Q: An aspartate on a loop of the target, a putative bacterial pterin-4-alpha-carbinolamine dehydratase, sits ringed by the heavy-chain loops of an antibody Fv.

The target is: MSDELQSRTCTPCRGDVPPMTKAEAKRQLAQTPAWTLSDDGRCIERSFTFDDFKDAMSFVAKLGELAETEGHHPDICFGWGWARVTWQTKKINGLHDNDFIMAAKTDGLAPT

The starting Fv is: VH: QITLKESGPTLVKPTQTLTLTCTFSGFSLSTIDMAFSWIRQPPGKALEWLASISSRDNKDYNPSLKSRLTVTKDTSKNQVVLTMTNMDPVDTATYYCARTKELVFAYWGQGTLVTVSS VL: DIQMTQSPSSLSTSVGDRVTITCRASQDTVDEVAWYQQKPGKAPKLLIYGATTLESGVASRFSGSGSGTDFTFTISSLQPEDVATYFCQQDNTYDYTFGQGTKLEIK

The predicted pose of the binder on its target:
Amino acid sequence: MSDELQSRTCTPCRGDVPPMTKAEAKRQLAQTPAWTLSDDGRCIERSFTFDDFKDAMSFVAKLGELAETEGHHPDICFGWGWARVTWQTKKINGLHDNDFIMAAKTDGLAPT
Amino acid sequence: QITLKESGPTLVKPTQTLTLTCTFSGFSLSTIDMAFSWIRQPPGKALEWLASISSRDNKDYNPSLKSRLTVTKDTSKNQVVLTMTNMDPVDTATYYCARTKELVFAYWGQGTLVTVSS
Amino acid sequence: DIQMTQSPSSLSTSVGDRVTITCRASQDTVDEVAWYQQKPGKAPKLLIYGATTLESGVASRFSGSGSGTDFTFTISSLQPEDVATYFCQQDNTYDYTFGQGTKLEIK
């Protein structure tokens, strides 16, 4: 878990900023090692497990509040005992520092 | 095992639109992020990437050809479709579909030769 | 975009010889380079990614090295089945650029 990333705040992303290269994304993934790069290199994803549906839904609700606060939103799927979270900056069709900031913050919401 | 197979016309007249279909199998049992690309190779020449599409519908196009290309998918049929408008004899090539894995083309179809002539 | 320039364009050598093919990138690829083998009439086959990592199921006589802009592909002892065209590719950026290929033949 990267304390540096978790402490940062998302910034507005300009539409003309190029998405991260594969090497840039891999460097950032070293700080969020539980997250995986998508096959097209344009998003990162992590799956989480819980004891039941209520715990999964509670995690998703906390993540939703965080996303609203930071102004950067994930795609989420969840069900009984699981959630899958995907970060991408859709404006640039790829990865940005914000995605890794949010990945680190997402890790901080998971139960211990 | 992963398989990909290209299908479509082998002969196209100049100015016509080419439509190629890639049918894939061998990985439909898991809902994972997947990406597919179209690459072409004129006879005896280098490979040229054309377009990519992901299971999340992220699309990317070769900038020099973008105005002529459209890539789509049909997940219910395990298909990726390439459309290329205004074909010209210089577009004669073998067209491949490939599974893109972390920006590398890990699995390739056998390719289909498309000849553009009158 | 990043141009990949291969050298030599063709090579003729004997079974058992060491084969070396080079690829120069116009910009630093941060070691994100792949190598493909294409036998006549066949689709390309991935051999190496990340400049040095051998793809699963690929024979150990194939190897890759280099960094920055200069990359090398080596066949330690040429076998008859290695007759093919070899391509490098940068895979750090989304323009997916390939080298022009090196045609390898046996004398």
């Amino acid at each position: 878990m990267s304390d540096e990333l978790q402490s940062r705040t998302c910034t507005p992303c300009r539409g003309d900023v190029p998405p991260m290269t594969k090497a840039e994304a891999k460097r950032q993934l070293a700080q969020t090692p539980a997250w995986t790069l998508s096959d097209d290199g344009r998003c990162i994803e992590r799956s989480f497990t819980f004891d039941d549906f209520k715990d999964a839904m509670s995690f998703v609700a906390k993540l939703g509040e965080l996303a609203e606060t930071e102004g950067h939103h994930p795609d989420i799927c969840f069900g009984w005992g699981w959630a899958r979270v995907t970060w991408q900056t859709k404006k640039i069709n790829g990865l940005h520092d914000n995605d890794f900031i949010m990945a680190a913050k997402t890790d901080g919401l998971a139960p211990t | 095992q992963i398989t990909l197979k290209e299908s479509g016309p082998t002969l196209v007249k100049p100015t016509q639109t080419l439509t190629l279909t890639c049918t894939f199998s061998g990985f439909s049992l898991s809902t994972i992020d997947m990406a597919f690309s179209w690459i072409r190779q004129p006879p005896g020449k280098a490979l040229e990437w054309l377009a990519s599409i992901s299971s999340r519908d992220n699309k990317d196009y070769n900038p020099s050809l973008k105005s002529r290309l459209t890539v789509t998918k049909d997940t219910s049929k395990n298909q990726v479709v390439l459309t290329m408008t205004n074909m010209d004899p210089v577009d004669t090539a073998t067209y491949y579909c490939a599974r893109t894995k972390e920006l590398v083309f890990a699995y390739w179809g056998q390719g289909t030769l498309v000849t553009v002539s009158s | 975009d990043i141009q990949m320039t291969q050298s030599p364009s063709s090579l003729s050598t004997s079974v058992g010889d060491r084969v070396t093919i080079t690829c120069r990138a116009s910009q630093d690829t941060v070691d994100e380079v792949a190598w493909y083998q294409q036998k006549p009439g066949k689709a390309p086959k991935l051999l190496i990614y990340g400049a040095t990592t051998l793809e699963s199921g690929v024979a150990s006589r194939f190897s890759g090295s280099g960094s920055g802009t200069d990359f090398t592909f080596t066949i330690s002892s040429l076998q008859p089945e290695d007759v093919a065209t070899y391509f490098c590719q940068q895979d750090n950026t989304y323009d997916y650029t390939f080298g022009q290929g090196t045609k390898l033949e046996i004398k």

How are its variants compared?

A: Each is set against the template, the best design so far. The structures, and every verdict on whether binding rises, falls or holds, are computed rather than measured. Numbering is sequential along each chain, with no antibody scheme applied, and that aspartate is target D39.

Q: Is the design with heavy-chain R56K and light-chain Y94R a poorer binder than the start?

A: No, it is predicted to be better, and it becomes the template. In CDR-H2, lysine still touches target C43 but gives up arginine's salt bridge to E45 and hydrogen bond to T86. In CDR-L3, the new arginine trades tyrosine's contacts with target P19 and G41 for a hydrogen bond to the D40 backbone, despite lying beside positive R42. That bond may help, but neither mutation is tested alone.

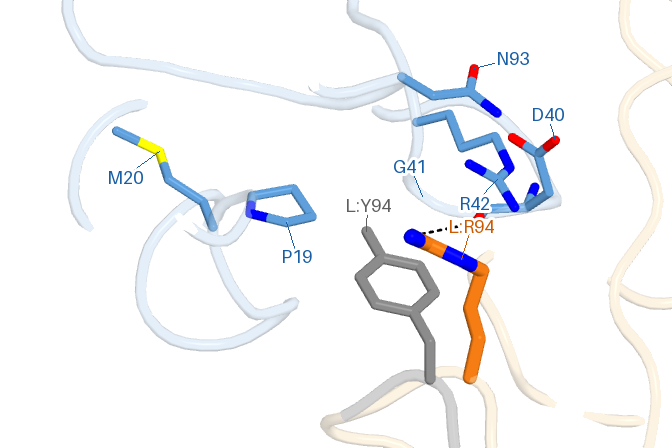
Light-chain Y94R by target P19, D40, G41 and R42, with the old side chain gray, the new one orange and target residues blue. These views use one predicted model apiece and draw its polar contacts as dashes; the text follows the consensus of the predictions, so the two can differ.

Q: What do heavy-chain A35V and L103R mean for target engagement?

A: Probably far weaker engagement, with no reliable pose. In the template, the alanine rests against target D39, while the leucine touches D40 and bonds backbone to backbone with D39. Larger side chains may crowd this loop.

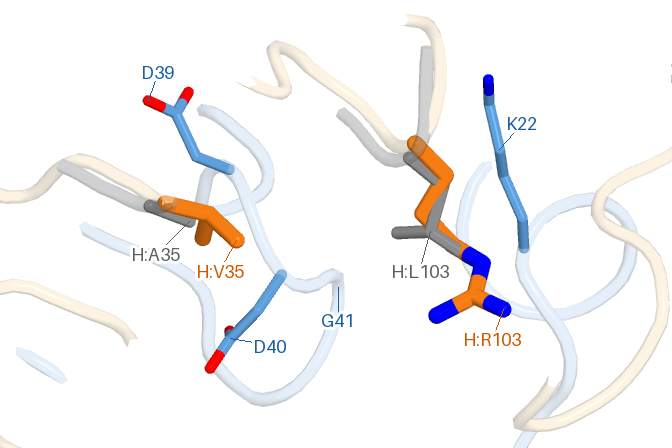
Heavy-chain L103R and A35V, laid onto the template's pose, near target K22, D39, D40 and G41.

Q: Does light-chain N92D strengthen or weaken the complex?

A: It is predicted to weaken it. Aspartate keeps this CDR-L3 residue's hydrogen bonds to target T21, K22 and A23. Its neighbors gain contacts, while light-chain V30 loses touch with target A23, so the contacts offer no clear explanation.

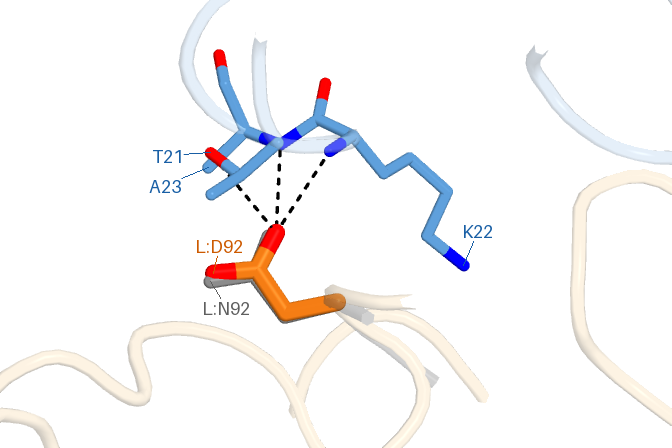
Light-chain N92D beside target T21, K22 and A23.

Q: True or false: heavy-chain K56L with light-chain N92R would outperform the template.

A: False, it is expected to fall far short, and no dependable structure emerges. The template's lysine lies against target C43, and its asparagine bonds to T21, K22 and A23. Arginine might be repelled by target K22, though the leucine could also be responsible.

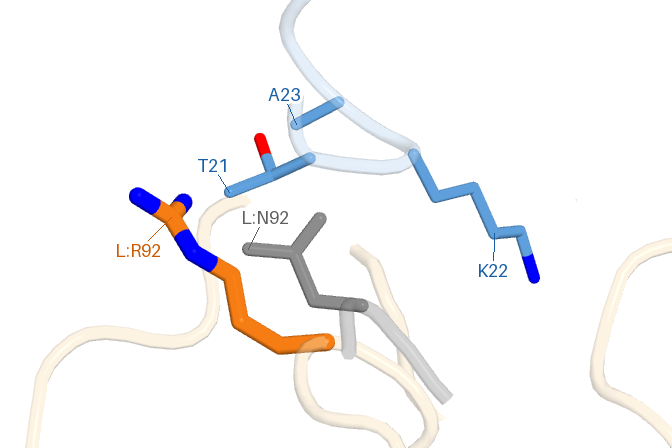
Light-chain N92R with target T21, K22 and A23.

Q: Would heavy-chain R99E with light-chain T93N hurt the antibody's grip?

A: Yes, predicted binding drops sharply, leaving the pose uncertain. The CDR-H3 arginine forms a salt bridge with target D39, whereas the threonine only grazes T21. Facing an acid with another acid is the likelier problem.

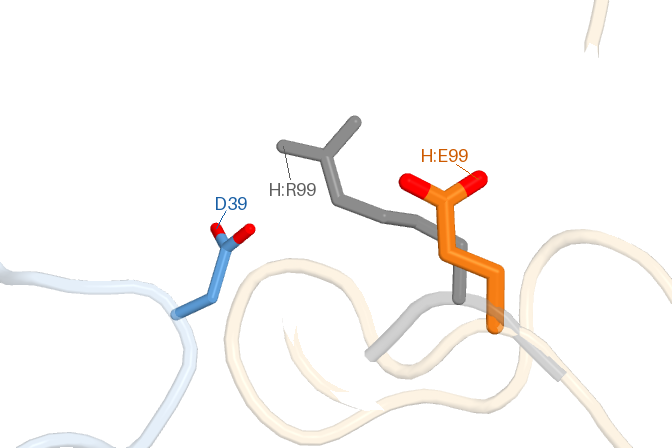
Heavy-chain R99E with target D39.

Q: How does light-chain D91L rate: better, worse or equivalent?

A: A far worse binder in the prediction, with no trustworthy placement. This CDR-L3 aspartate pairs with target K22, and leucine cannot answer that charge. As the only mutation, it suggests that the salt bridge matters greatly.

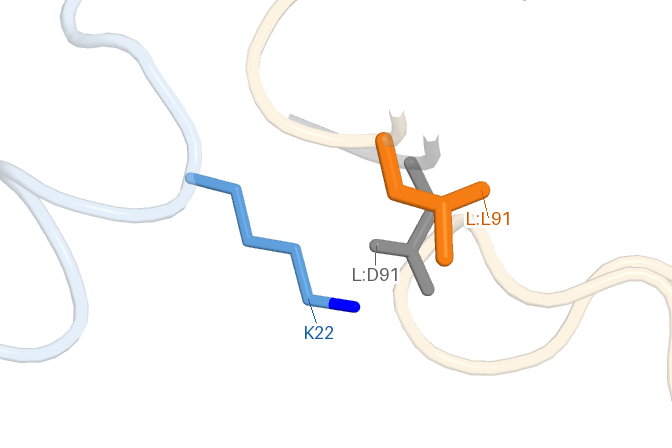
Light-chain D91L with target K22.

Q: Do heavy-chain E102N and light-chain V30L make a poorer binder?

A: Yes, a poorer one is predicted. The asparagine retains glutamate's backbone hydrogen bonds to target K22 and D39, and leucine meets target A23 as valine does. These unchanged contacts leave the decline unexplained.

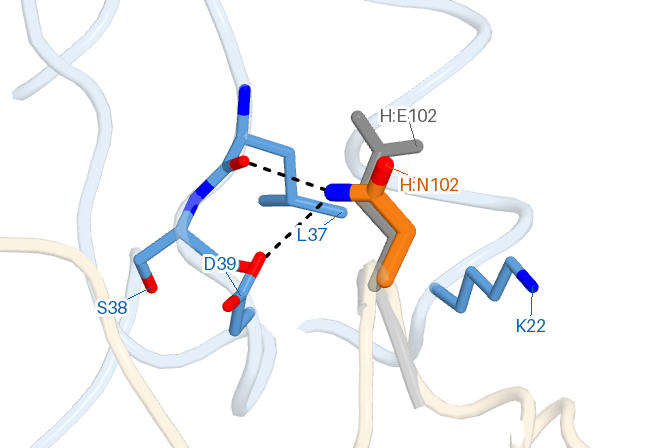
Heavy-chain E102N near target K22, L37, S38 and D39.

Q: What should light-chain V33L do to engagement?

A: Probably weaken it. Neither side chain makes lasting contact with the target. Leucine might disturb the support for CDR-L1, where neighboring light-chain E32 holds two target lysines, but that is only an inference.

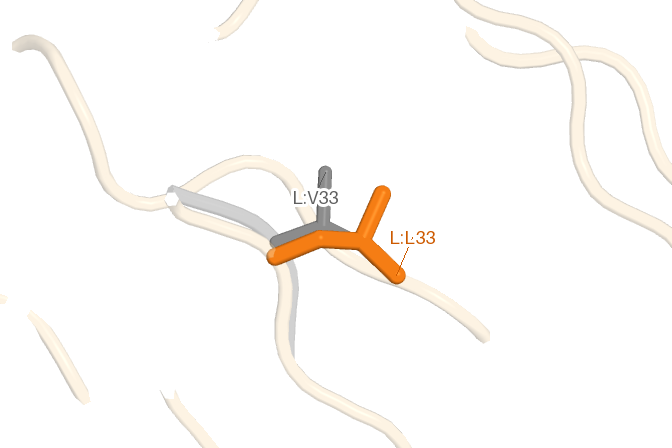
Light-chain V33L, with no target residue close enough to draw.

Q: Do heavy-chain R99A and light-chain E32R strengthen or weaken the complex?

A: They greatly weaken the modelled complex, which has no settled pose. Alanine removes the charge paired with target D39, and arginine reverses the one paired with target K22 and K26. Either could be costly.

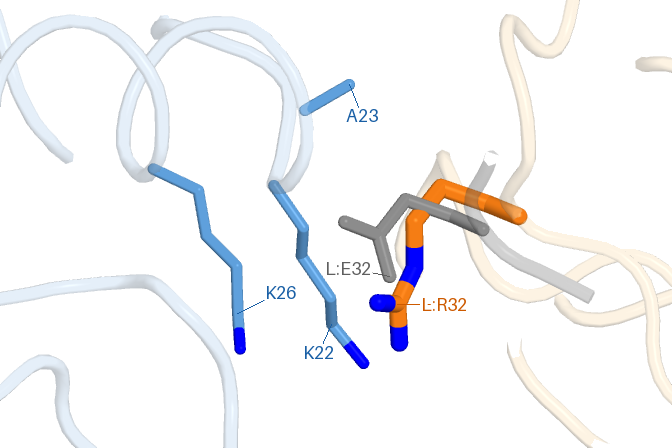
Light-chain E32R with target K22, A23 and K26.

Q: True or false: heavy-chain D33P with R99Y would beat the template.

A: False, it is predicted to do much worse. In CDR-H1, proline rests on target D39, which the aspartate only brushes, but tyrosine loses arginine's salt bridge to it. Heavy-chain E102 and L103 also lose their backbone bonds to that residue. New bonds from heavy-chain S54 and S55 to the same target loop apparently cannot replace the hold of CDR-H3.

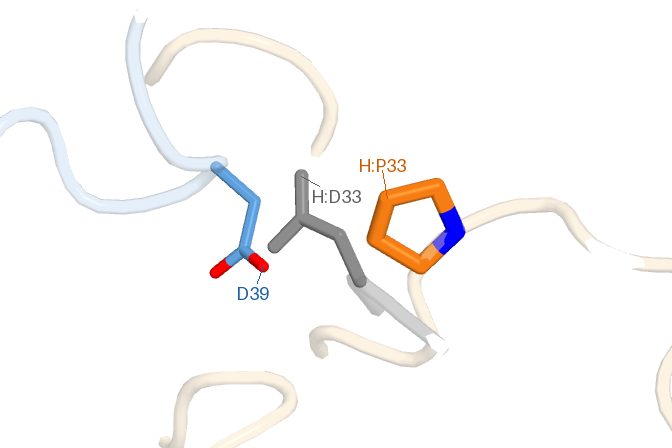
Heavy-chain D33P by target D39, with the template laid onto the new pose.

Q: Would heavy-chain K56R with E102Q loosen the grip?

A: No, the computed grip improves, and both mutations enter the template. The restored arginine reaches target E45 and T86 again. Glutamine keeps the backbone bonds to target K22 and D39, and also touches L37 and bonds to its backbone. An amide can donate a hydrogen bond where glutamate cannot, and it brings no negative charge to this acidic loop. Heavy-chain S54 and N58 gain bonds to target D40 and N93, respectively. The two mutations' shares cannot be separated.

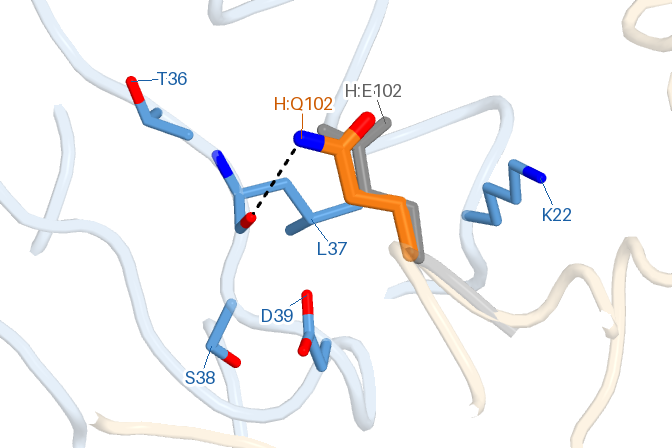
Heavy-chain E102Q near target K22, T36, L37, S38 and D39.

Q: Is heavy-chain F36V with light-chain R94P better, worse or equivalent?

A: Worse, by prediction. Proline loses arginine's bond to the target D40 backbone and scarcely reaches R42. A few hydrogen bonds appear elsewhere, but heavy-chain S54 releases target D40, and heavy-chain R56 loses its salt bridge. Heavy-chain position 36 has no steady target contact either way, so any effect there is presumably indirect.

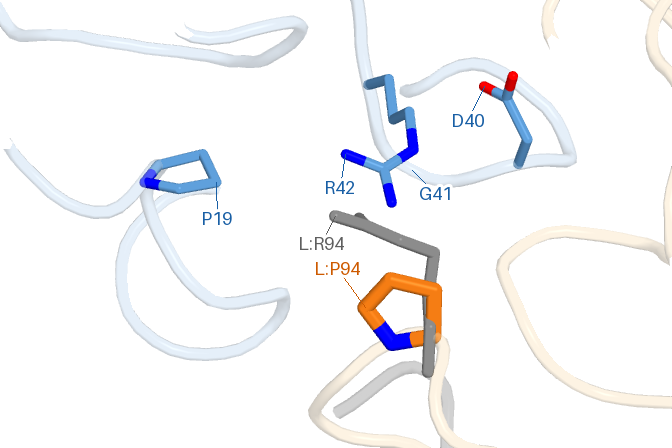
Light-chain R94P near target P19, D40, G41 and R42.

Q: Is the heavy-chain L103D design a poorer binder?

A: Yes, it is expected to be far poorer. The backbone bond to target D39 survives, but leucine's packing against target K22 and D40 disappears, and heavy-chain Q102 no longer lies against target L37. Another carboxylate beside two target aspartates is probably unwelcome, even with new CDR-H2 hydrogen bonds.

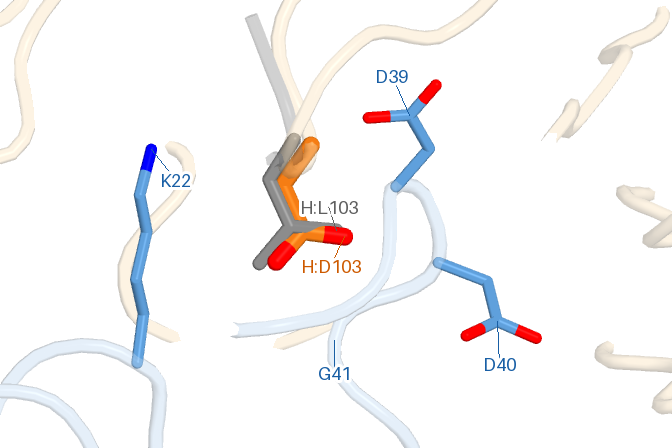
Heavy-chain L103D near target K22, D39, D40 and G41.

Q: What consequence would heavy-chain D60L have for engagement?

A: Probably much weaker engagement. The CDR-H2 aspartate forms a salt bridge with target R42, which leucine merely skims. Heavy-chain S54 and N58 also lose their bonds to target D40 and N93, suggesting that the charge pair helps seat the whole loop.

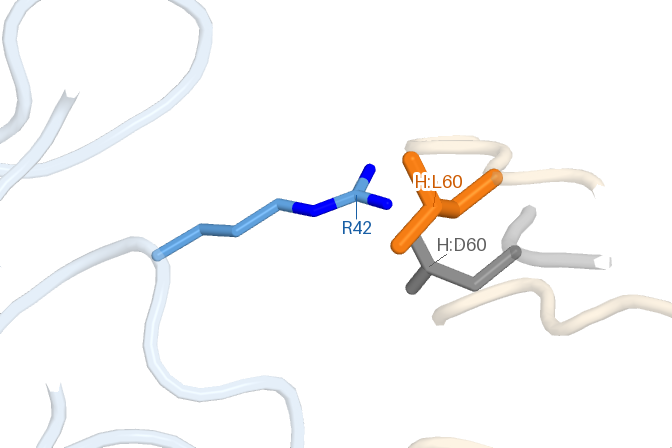
Heavy-chain D60L beside target R42.

Q: Does light-chain N92L make the complex stronger or weaker?

A: Neither: predicted binding is about the same, so the template keeps asparagine. Leucine gives up side-chain bonds to the backbone of target K22 and A23, but nestles against T21 and A23 and retains the main-chain bond to K22. Packing seems to compensate.

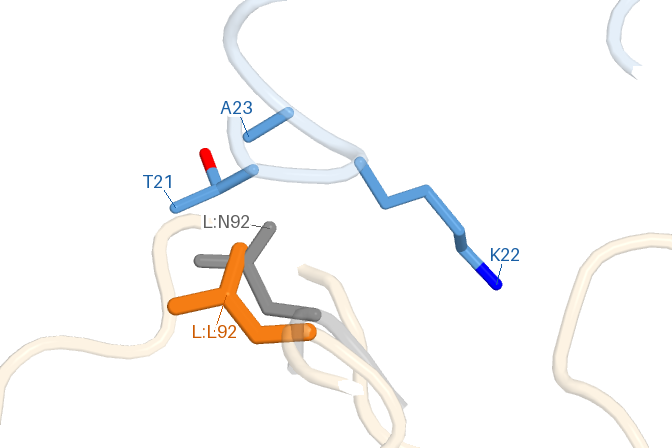
Light-chain N92L beside target T21, K22 and A23.

Q: True or false: light-chain T29I would outperform the template.

A: True, it is predicted to bind better and is carried forward. Threonine has no steady target contact, and isoleucine only just reaches target A23. However, light-chain D31 gains a salt bridge to target K26, so the more hydrophobic residue may help by positioning CDR-L1.

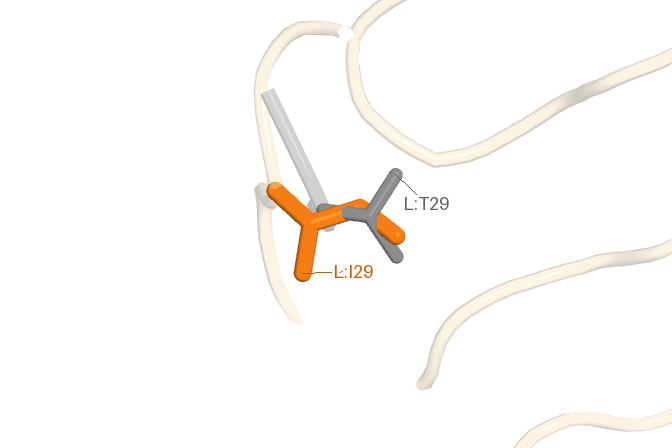
Light-chain T29I, with no target residue near enough to be shown.

Q: Would heavy-chain A35H hurt the grip?

A: Yes, modelled binding weakens. Histidine touches target D40 as well as the D39 that alanine meets, so lost contact is not the explanation. The ring may be too bulky here, which would also fit the earlier design containing valine.

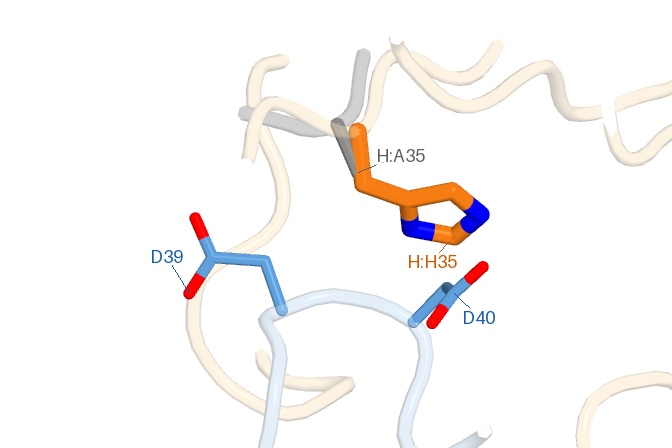
Heavy-chain A35H beside target D39 and D40.

Q: How about heavy-chain V104E with light-chain N92Y: better, worse or equivalent?

A: Far worse, as computed. Glutamate gains a salt bridge to target K22, which valine hardly contacts. Tyrosine, though, only leans on target T21 and loses asparagine's hydrogen bonds to T21, K22 and A23. Heavy-chain K101 and light-chain E32 lose some packing too. These losses may outweigh the new charge pair, or the glutamate itself may fit poorly.

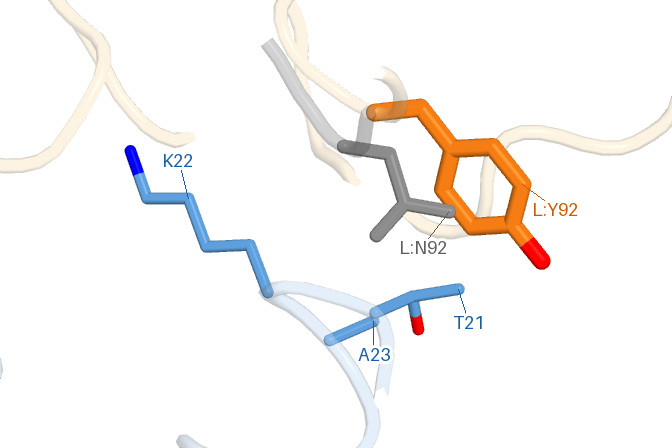
Light-chain N92Y beside target T21, K22 and A23.

Q: Which design comes out best overall?

A: The one carrying heavy-chain E102Q and light-chain T29I and Y94R, with heavy-chain R56 as at the start. It is predicted to bind far better than the starting Fv, and its interface is modelled with confidence.

Its sequence is: VH: QITLKESGPTLVKPTQTLTLTCTFSGFSLSTIDMAFSWIRQPPGKALEWLASISSRDNKDYNPSLKSRLTVTKDTSKNQVVLTMTNMDPVDTATYYCARTKQLVFAYWGQGTLVTVSS VL: DIQMTQSPSSLSTSVGDRVTITCRASQDIVDEVAWYQQKPGKAPKLLIYGATTLESGVASRFSGSGSGTDFTFTISSLQPEDVATYFCQQDNTRDYTFGQGTKLEIK

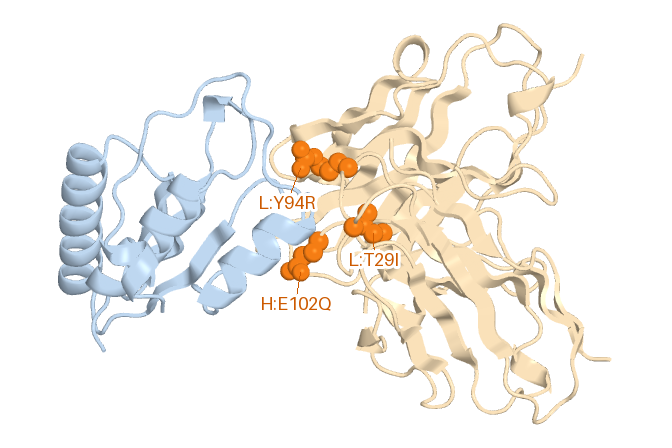
The whole final complex, with the target pale blue, the binder pale orange and side chains that differ from the start as orange spheres.

Q: So what does this target want from a binder?

A: The predictions favor matched charges at three places. Target D39 takes heavy-chain R99, backed by main-chain bonds from heavy-chain Q102 and L103. Target K22 and K26 take the light-chain acids D91, E32 and D31. Target R42 takes heavy-chain D60, with heavy-chain R56 pairing with target E45 nearby.

Around these, they favor a small residue at heavy-chain 35, a hydrophobic leucine at heavy-chain 103 and isoleucine at light-chain 29. Heavy-chain Q102 and light-chain R94 belong to improved designs, though neither is tested alone. Light-chain 92 accepts asparagine or leucine, both of which keep the backbone bond to target K22.

They disfavor removing or reversing the charges that face target D39, K22 and R42, placing aspartate at heavy-chain 103 or light-chain 92, and adding bulk at heavy-chain 35. Even residues with little or no target contact, such as light-chain 29 and 33, can shift predicted binding and deserve care.